The target is Enhancer of rudimentary homolog.

Target sequence: MSHTILLVQPTKRPEGRTYADYESVNECMEGICKMYEEHLKRMDHISPSITYGISQLFDFIDDLADLSCLVYRADIQTYQPYDKDWIKEKIYVLLCWQAQQARK

Starting nanobody, numbered sequentially along the chain: QVKLQESGGGLVQPGGSLRLSCASSVPISSFDGMGWYRQAPGKQRELVAGIISKGRTVYADSVKGRFTISRDDAKNTVFLQMNSLTTEDTAVYYCNALLLVPYRREVYWGQGTQVTVSS

Co-folded model of the target and the binder:
Amino acid sequence: MSHTILLVQPTKRPEGRTYADYESVNECMEGICKMYEEHLKRMDHISPSITYGISQLFDFIDDLADLSCLVYRADIQTYQPYDKDWIKEKIYVLLCWQAQQARK
Amino acid sequence: QVKLQESGGGLVQPGGSLRLSCASSVPISSFDGMGWYRQAPGKQRELVAGIISKGRTVYADSVKGRFTISRDDAKNTVFLQMNSLTTEDTAVYYCNALLLVPYRREVYWGQGTQVTVSS
Repeated sequence: MSHTILLVQPTKRPEGRTYADYESVNECMEGICKMYEEHLKRMDHISPSITYGISQLFDFIDDLADLSCLVYRADIQTYQPYDKDWIKEKIYVLLCWQAQQARK
Repeated sequence: QVKLQESGGGLVQPGGSLRLSCASSVPISSFDGMGWYRQAPGKQRELVAGIISKGRTVYADSVKGRFTISRDDAKNTVFLQMNSLTTEDTAVYYCNALLLVPYRREVYWGQGTQVTVSS
């Protein structure tokens, strides 16, 4: 498990910067998906469940002024920074894994 | 019934190139994403590249700049162009497809094609 710090800047205003920490990369990616789902809920109160396409989620990420992760690497005892492109890769993997599990 | 069939694998020397194809039995426009994973002996299956609707792509860091994923909706086929291959690229390559619909999330896998990079 790799402790992961998520850094979010929703707009160009730096006072809106925030961060959260997670016990793993997967939990961090789930947190990003949940952030988008809450965004959708504020826009649509009718649907009993949230559905979205991967392209819409990635557009949401691209519209954030900044989004990045710091992931702890135990082998070198430091945090490695990762950008939006890496985050999108890990979210794709997470969504695929979740789809595999939901078949059950 | 969704079926994915990979082709194009084989034996290639280091520095060489291969092009993998993944043919779908249904229109690929119906999927939210398609991608390539690979699994080397004794390792976990890992993402190589993904392509989603409207042509947006993702790549593993280890293949950026060397591999290109693309799609041809008219042929119901996704491609992986692999250039500058090294022995570390040796693996079984699997095509997959992701469907995210209300109340149902599905992933479909091909049977895999072997890529071996060896001198």

All structures and outcomes here are computed rather than measured, with each edit judged by its modelled effect on the interface.

## Variant 1: Asp32Phe

Predicted binding verdict, Asp32Phe in the binder: much worse. Asp32, in CDR1, only grazes the target's Gly53 and Ile54. With phenylalanine there is no reliable bound model, which suggests that a rigid aromatic ring fits poorly at this spot. The starting design remains the baseline.

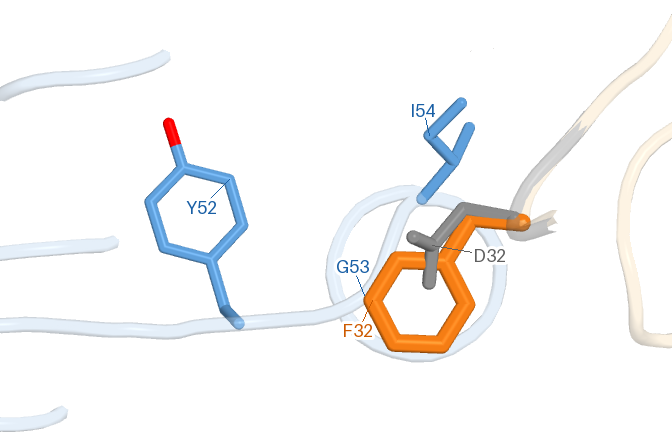
Asp32Phe overlaid on the earlier pose near target Tyr52, Gly53 and Ile54, with the old side chain gray, the new one orange and target residues blue. Each close-up shows one of several predicted models, with close polar atoms joined by dashes; a bond that most other predictions lack is treated as absent in the text.

## Variant 2: Pro102Asn

Let's talk about Pro102Asn. It is predicted to hurt binding, and the baseline stands. Pro102, in CDR3, makes only light contact with target Thr51, and the asparagine version cannot be placed with confidence. Proline restricts the backbone, so its value may lie in shaping the loop.

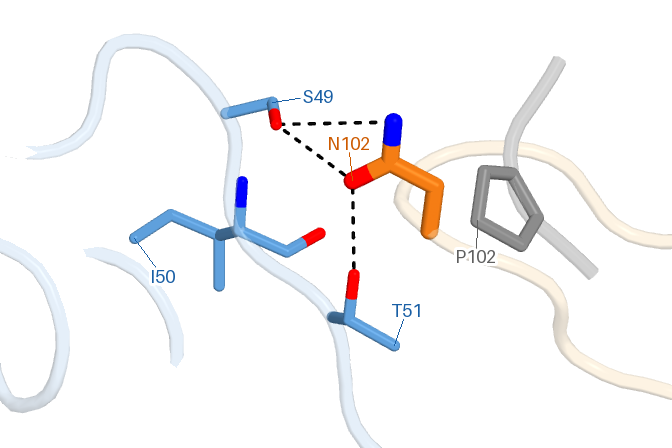
Pro102Asn near target Ser49, Ile50 and Thr51.

## Variant 3: Val107Asn

The Val107Asn variant brings no real predicted gain or loss. Val107, in CDR3, rests against the target's helical residues Cys96, Ala99 and Gln100. Asparagine keeps the Ala99 contact and hydrogen-bonds to the Cys96 backbone, apparently an even trade of packing for a polar bond. Valine stays.

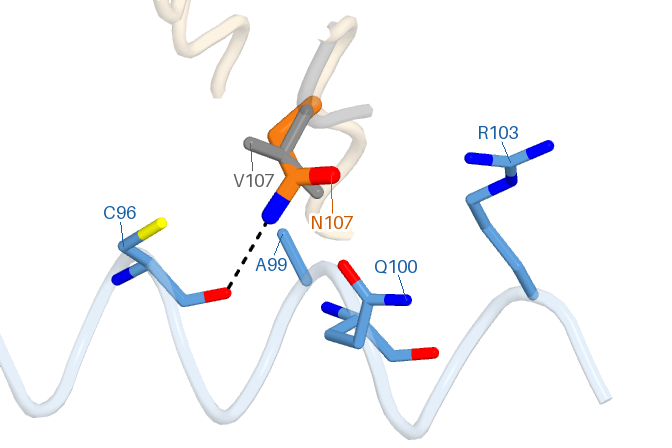
Val107Asn with target Cys96, Ala99, Gln100 and Arg103.

## Variant 4: Gly33Glu

The Gly33Glu variant shows far poorer predicted binding and is set aside. Gly33, in CDR1, just reaches target Tyr92, while glutamate leaves the binding mode uncertain. There may be no room for a side chain here, or the loop may need a backbone shape that glycine adopts most easily.

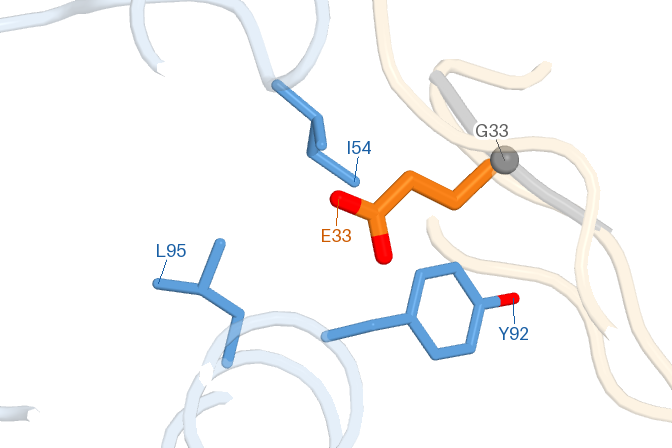
Gly33Glu overlaid on the earlier pose, with target Ile54, Tyr92 and Leu95.

## Variant 5: Asn96Tyr

For Asn96Tyr, the computed verdict is a large loss. The binder's Asn96, at the base of CDR3, brushes the target's Tyr92 and Cys96. Tyrosine gives no dependable complex, plausibly because its ring crowds the helix carrying those residues. Asparagine stays.

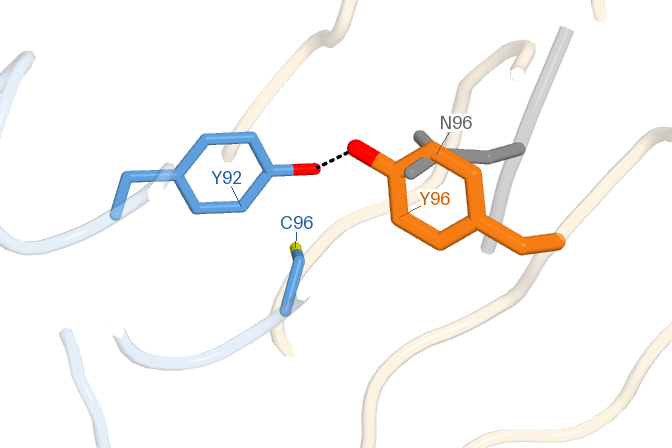
Asn96Tyr facing target Tyr92 and Cys96.

## Variant 6: Tyr59Asp

Next is Tyr59Asp, which leaves predicted binding about where it was. Old and new side chains at this CDR2 position both barely reach target Glu89, so the added negative charge is probably too peripheral to matter. Binder Asp32 settles against target Ile54, with no net benefit. The edit is not carried forward.

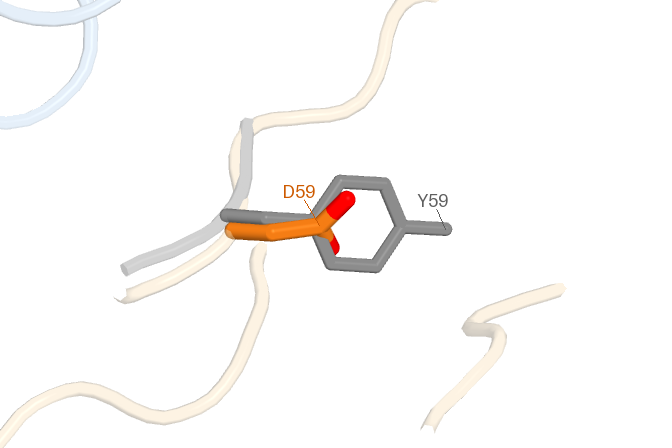
Tyr59Asp, with no target residue near enough to be drawn.

## Variant 7: Asp32Tyr

The Asp32Tyr variant is dropped, as it is expected to bind far worse. Aspartate's light contact with target Gly53 and Ile54 again gives way to an unreliable model. Tyrosine's hydroxyl does not rescue the ring, strengthening the inference that aromatic bulk is the problem.

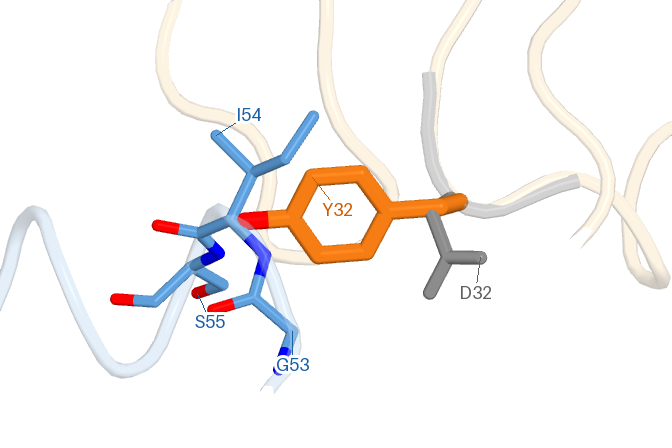
Asp32Tyr overlaid on the earlier pose, with target Gly53, Ile54 and Ser55.

## Variant 8: Val58Thr

The Val58Thr variant shows much weaker predicted binding. Val58, in CDR2, packs against target Lys88, Glu89 and Tyr92, and with threonine no convincing complex emerges. The two side chains have nearly the same shape, so the likely cost is a hydroxyl where a methyl met the tyrosine ring and the nonpolar stems of the charged residues. Valine is retained.

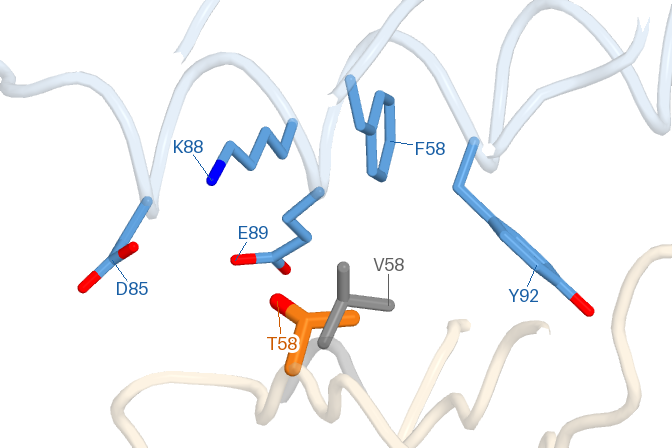
Val58Thr among target Phe58, Asp85, Lys88, Glu89 and Tyr92.

## Variant 9: Gly35Ile

Modelled binding verdict for Gly35Ile: sharply worse. Gly35, at the end of CDR1, lightly touches target Tyr92, and the isoleucine version has no trustworthy placement. A branched side chain probably takes space the tyrosine needs. The baseline is unchanged.

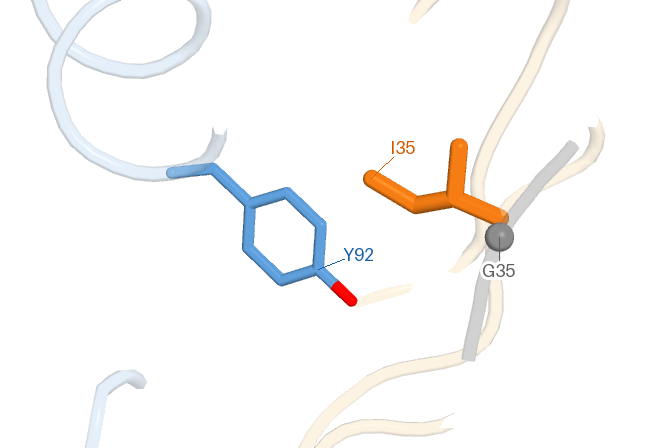
Gly35Ile beside target Tyr92.

## Variant 10: Gly33Val

Consider Gly33Val. It is predicted to hurt binding badly, so glycine stays. As with glutamate, the faint contact with target Tyr92 is replaced by an uncertain binding mode. Valine is uncharged, so limited room or backbone geometry explains the two results better than charge does.

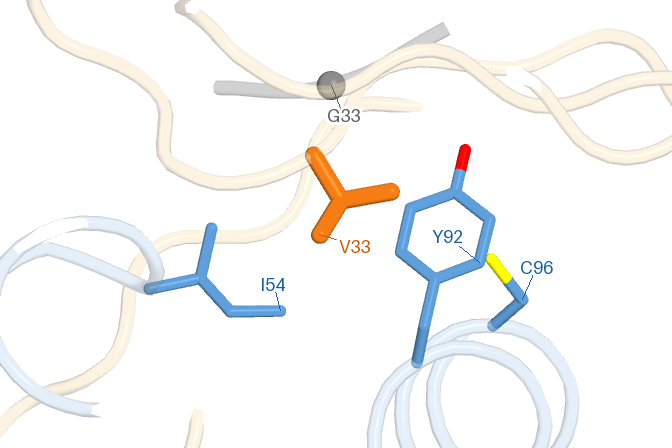
Gly33Val with target Ile54, Tyr92 and Cys96.

## Variant 11: Asp32Gln

The Asp32Gln variant is a keeper, predicted to bind better, and becomes the baseline. Aspartate grazed target Gly53 and Ile54, and glutamine grazes only Ile54, so the local contacts do not explain the gain. Elsewhere, binder Leu98 now packs against target Tyr92 and Cys96. A neutral, flexible side chain may let the loops seat better than either the charged aspartate or the rigid rings do.

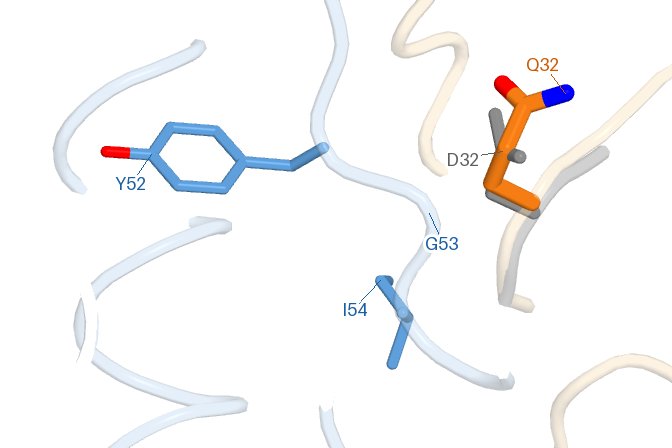
Asp32Gln near target Tyr52, Gly53 and Ile54.

## Variant 12: Gly50Asn

The Gly50Asn variant shows far poorer computed binding and is discarded. Gly50, in CDR2, also skims target Tyr92, and asparagine leaves no credible bound model. Together with binder Gly33 and Gly35, it seems to leave a hollow for the tyrosine ring that even a modest side chain would obstruct.

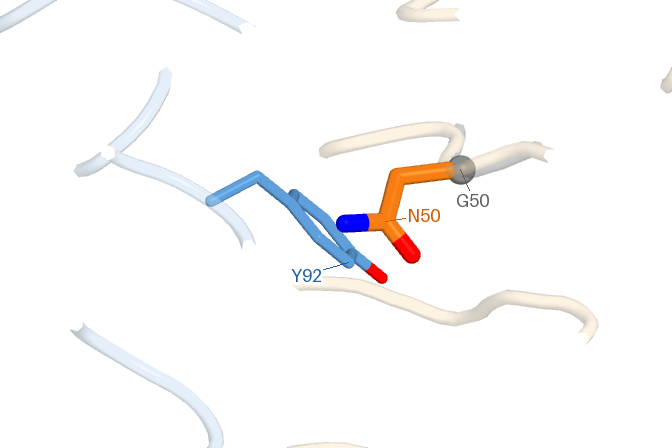
Gly50Asn overlaid on the earlier pose, beside target Tyr92.

## Variant 13: Ile52Thr

Predicted binding verdict, Ile52Thr: improved. Ile52, in CDR2, packs against target Ile54, Ser55, Phe58 and Tyr92. Threonine gives up Tyr92, keeps Ile54 and Phe58, and hydrogen-bonds to Ser55. Nearby, binder Lys54 gains contact with Ser55, while binder Arg56 loses a hydrogen bond to the target's Phe58 backbone. A methyl paired with a hydroxyl seems to suit this partly polar patch, and the edit joins Gln32 in the baseline.

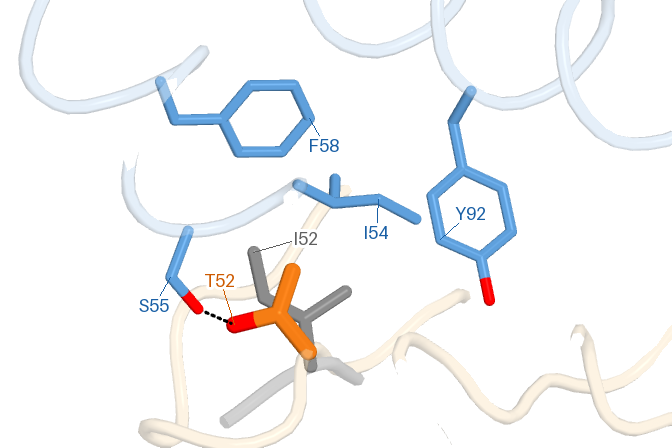
Ile52Thr with target Ile54, Ser55, Phe58 and Tyr92.

## Variant 14: Ser53Asn

Now for Ser53Asn. It makes little difference to predicted binding. Serine and asparagine at this CDR2 position both make only glancing contact with target Ser55, so the larger amide appears to find no new partner. Serine stays.

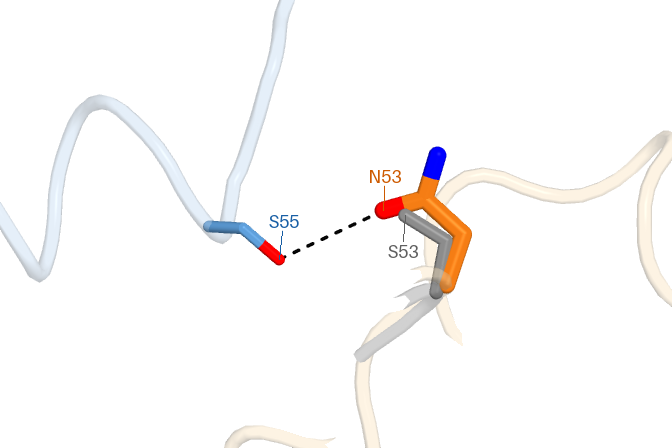
Ser53Asn near target Ser55.

## Variant 15: Tyr103Gly

The Tyr103Gly variant comes out roughly even in the prediction and is not adopted. Neither residue at this CDR3 position holds a consistent contact with the target. The ring seems to contribute little in the current baseline.

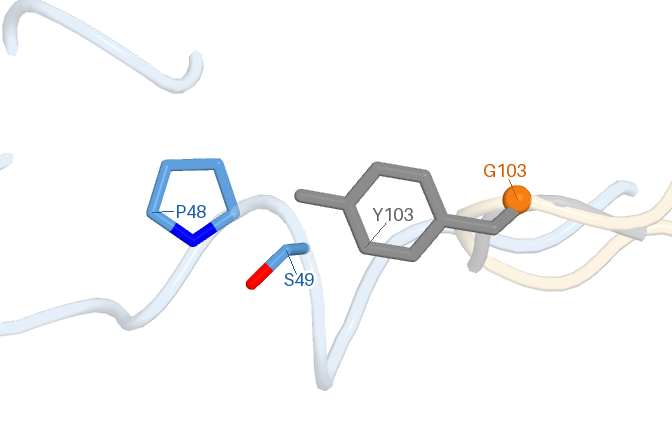
Tyr103Gly with target Pro48 and Ser49.

## Variant 16: Thr52Val

The Thr52Val variant shows poorer predicted binding, so threonine stays. Valine packs against target Ile54, Ser55 and Tyr92, but loses threonine's Phe58 contact and its hydrogen bond to Ser55. Binder Lys54 also loses its packing on Ser55. Since threonine beats both isoleucine and the similarly sized valine, its advantage probably comes from the hydroxyl rather than from smaller size.

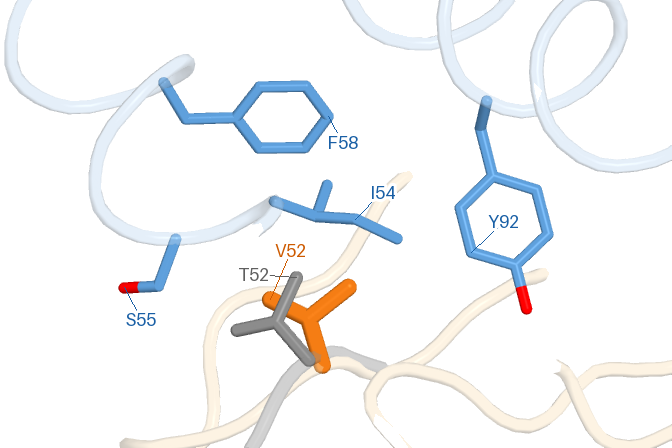
Thr52Val with target Ile54, Ser55, Phe58 and Tyr92.

## Variant 17: Arg56Ser

Computed binding verdict for Arg56Ser: about steady. Arg56, in CDR2, packs against target Ser55 and Phe58 and forms salt bridges with Asp59 and Asp62, but sits near the like-charged Lys88. Serine keeps only a trace of contact with Phe58. Compensation may explain the tie: the repulsion goes, binder Lys54 pairs with target Asp59, and binder Ser53 hydrogen-bonds to target Ser55. Arginine remains in the baseline.

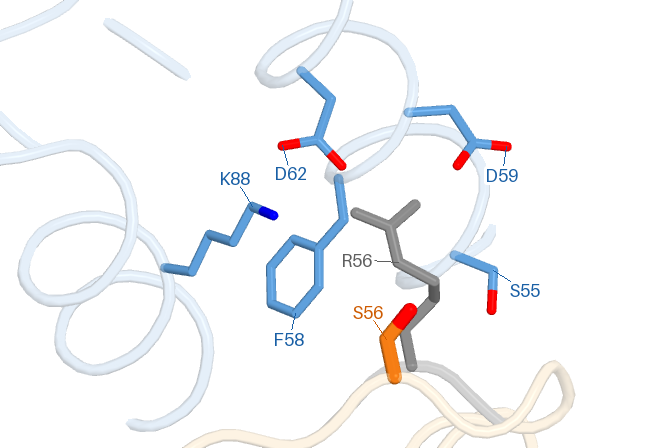
Arg56Ser with target Ser55, Phe58, Asp59, Asp62 and Lys88.

## Variant 18: Leu100Pro

Let's turn to Leu100Pro. It is predicted to help binding and is carried forward. Leu100, in CDR3, packs against target Ile54, whereas proline has no lasting target contact. Binder Gln32 now hydrogen-bonds to the backbone of target Thr51 and Tyr52, and binder Ser53 to target Ser55. Binder Leu98 loses its packing on target Tyr92, as does binder Pro102 on Thr51. The benefit looks indirect, perhaps from proline reshaping CDR3 and clearing glutamine's way to the target loop.

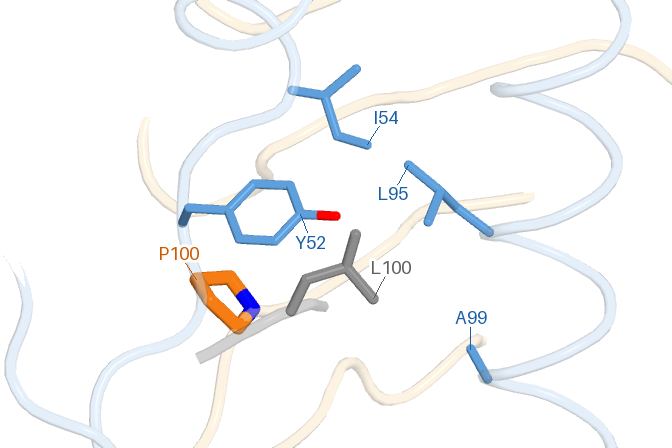
Leu100Pro with target Tyr52, Ile54, Leu95 and Ala99.

## What the target wants

The best design is Asp32Gln/Ile52Thr/Leu100Pro, predicted to bind far better than the start, with a confidently modelled interface.

Final sequence: QVKLQESGGGLVQPGGSLRLSCASSVPISSFQGMGWYRQAPGKQRELVAGITSKGRTVYADSVKGRFTISRDDAKNTVFLQMNSLTTEDTAVYYCNALLPVPYRREVYWGQGTQVTVSS

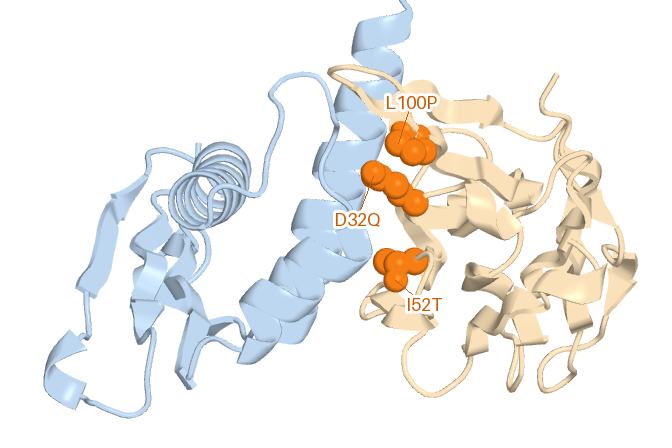
The whole final complex, with the target pale blue, the binder pale orange and the side chains that differ from the start as orange spheres.

The predictions favor a close, largely nonpolar fit against the target helix bearing Tyr92 and Cys96. Binder Leu47 and Val58 pack against Tyr92, and Met34 reaches it through a backbone hydrogen bond. Binder Tyr37, Leu98 and Trp109 cover Cys96, with Trp109 also bonding to target Gln100. Of these binder residues only Val58 is tested, and it appears to need a nonpolar side chain. The models also favor glycine at binder positions 33, 35 and 50, and asparagine over tyrosine at 96.

Around target Ile54, Ser55 and the preceding loop, the predictions favor well-placed hydrogen bonds. Binder position 52 does best with threonine, which both packs and bonds to Ser55. Position 32 does best with neutral, flexible glutamine, and prolines at 100 and 102 probably shape CDR3. In the final model, binder Val101, Tyr103, Arg104 and Arg105 all hydrogen-bond to the target's Ser49 to Tyr52 stretch.

Binder positions 53, 56, 59, 103 and 107 tolerate the substitutions tried, although those results predate Pro100 and Tyr103 now touches the target. The changes the predictions most disfavor are added bulk facing target Tyr92, aromatic rings at binder position 32, and a hydroxyl in place of a methyl on binder Val58.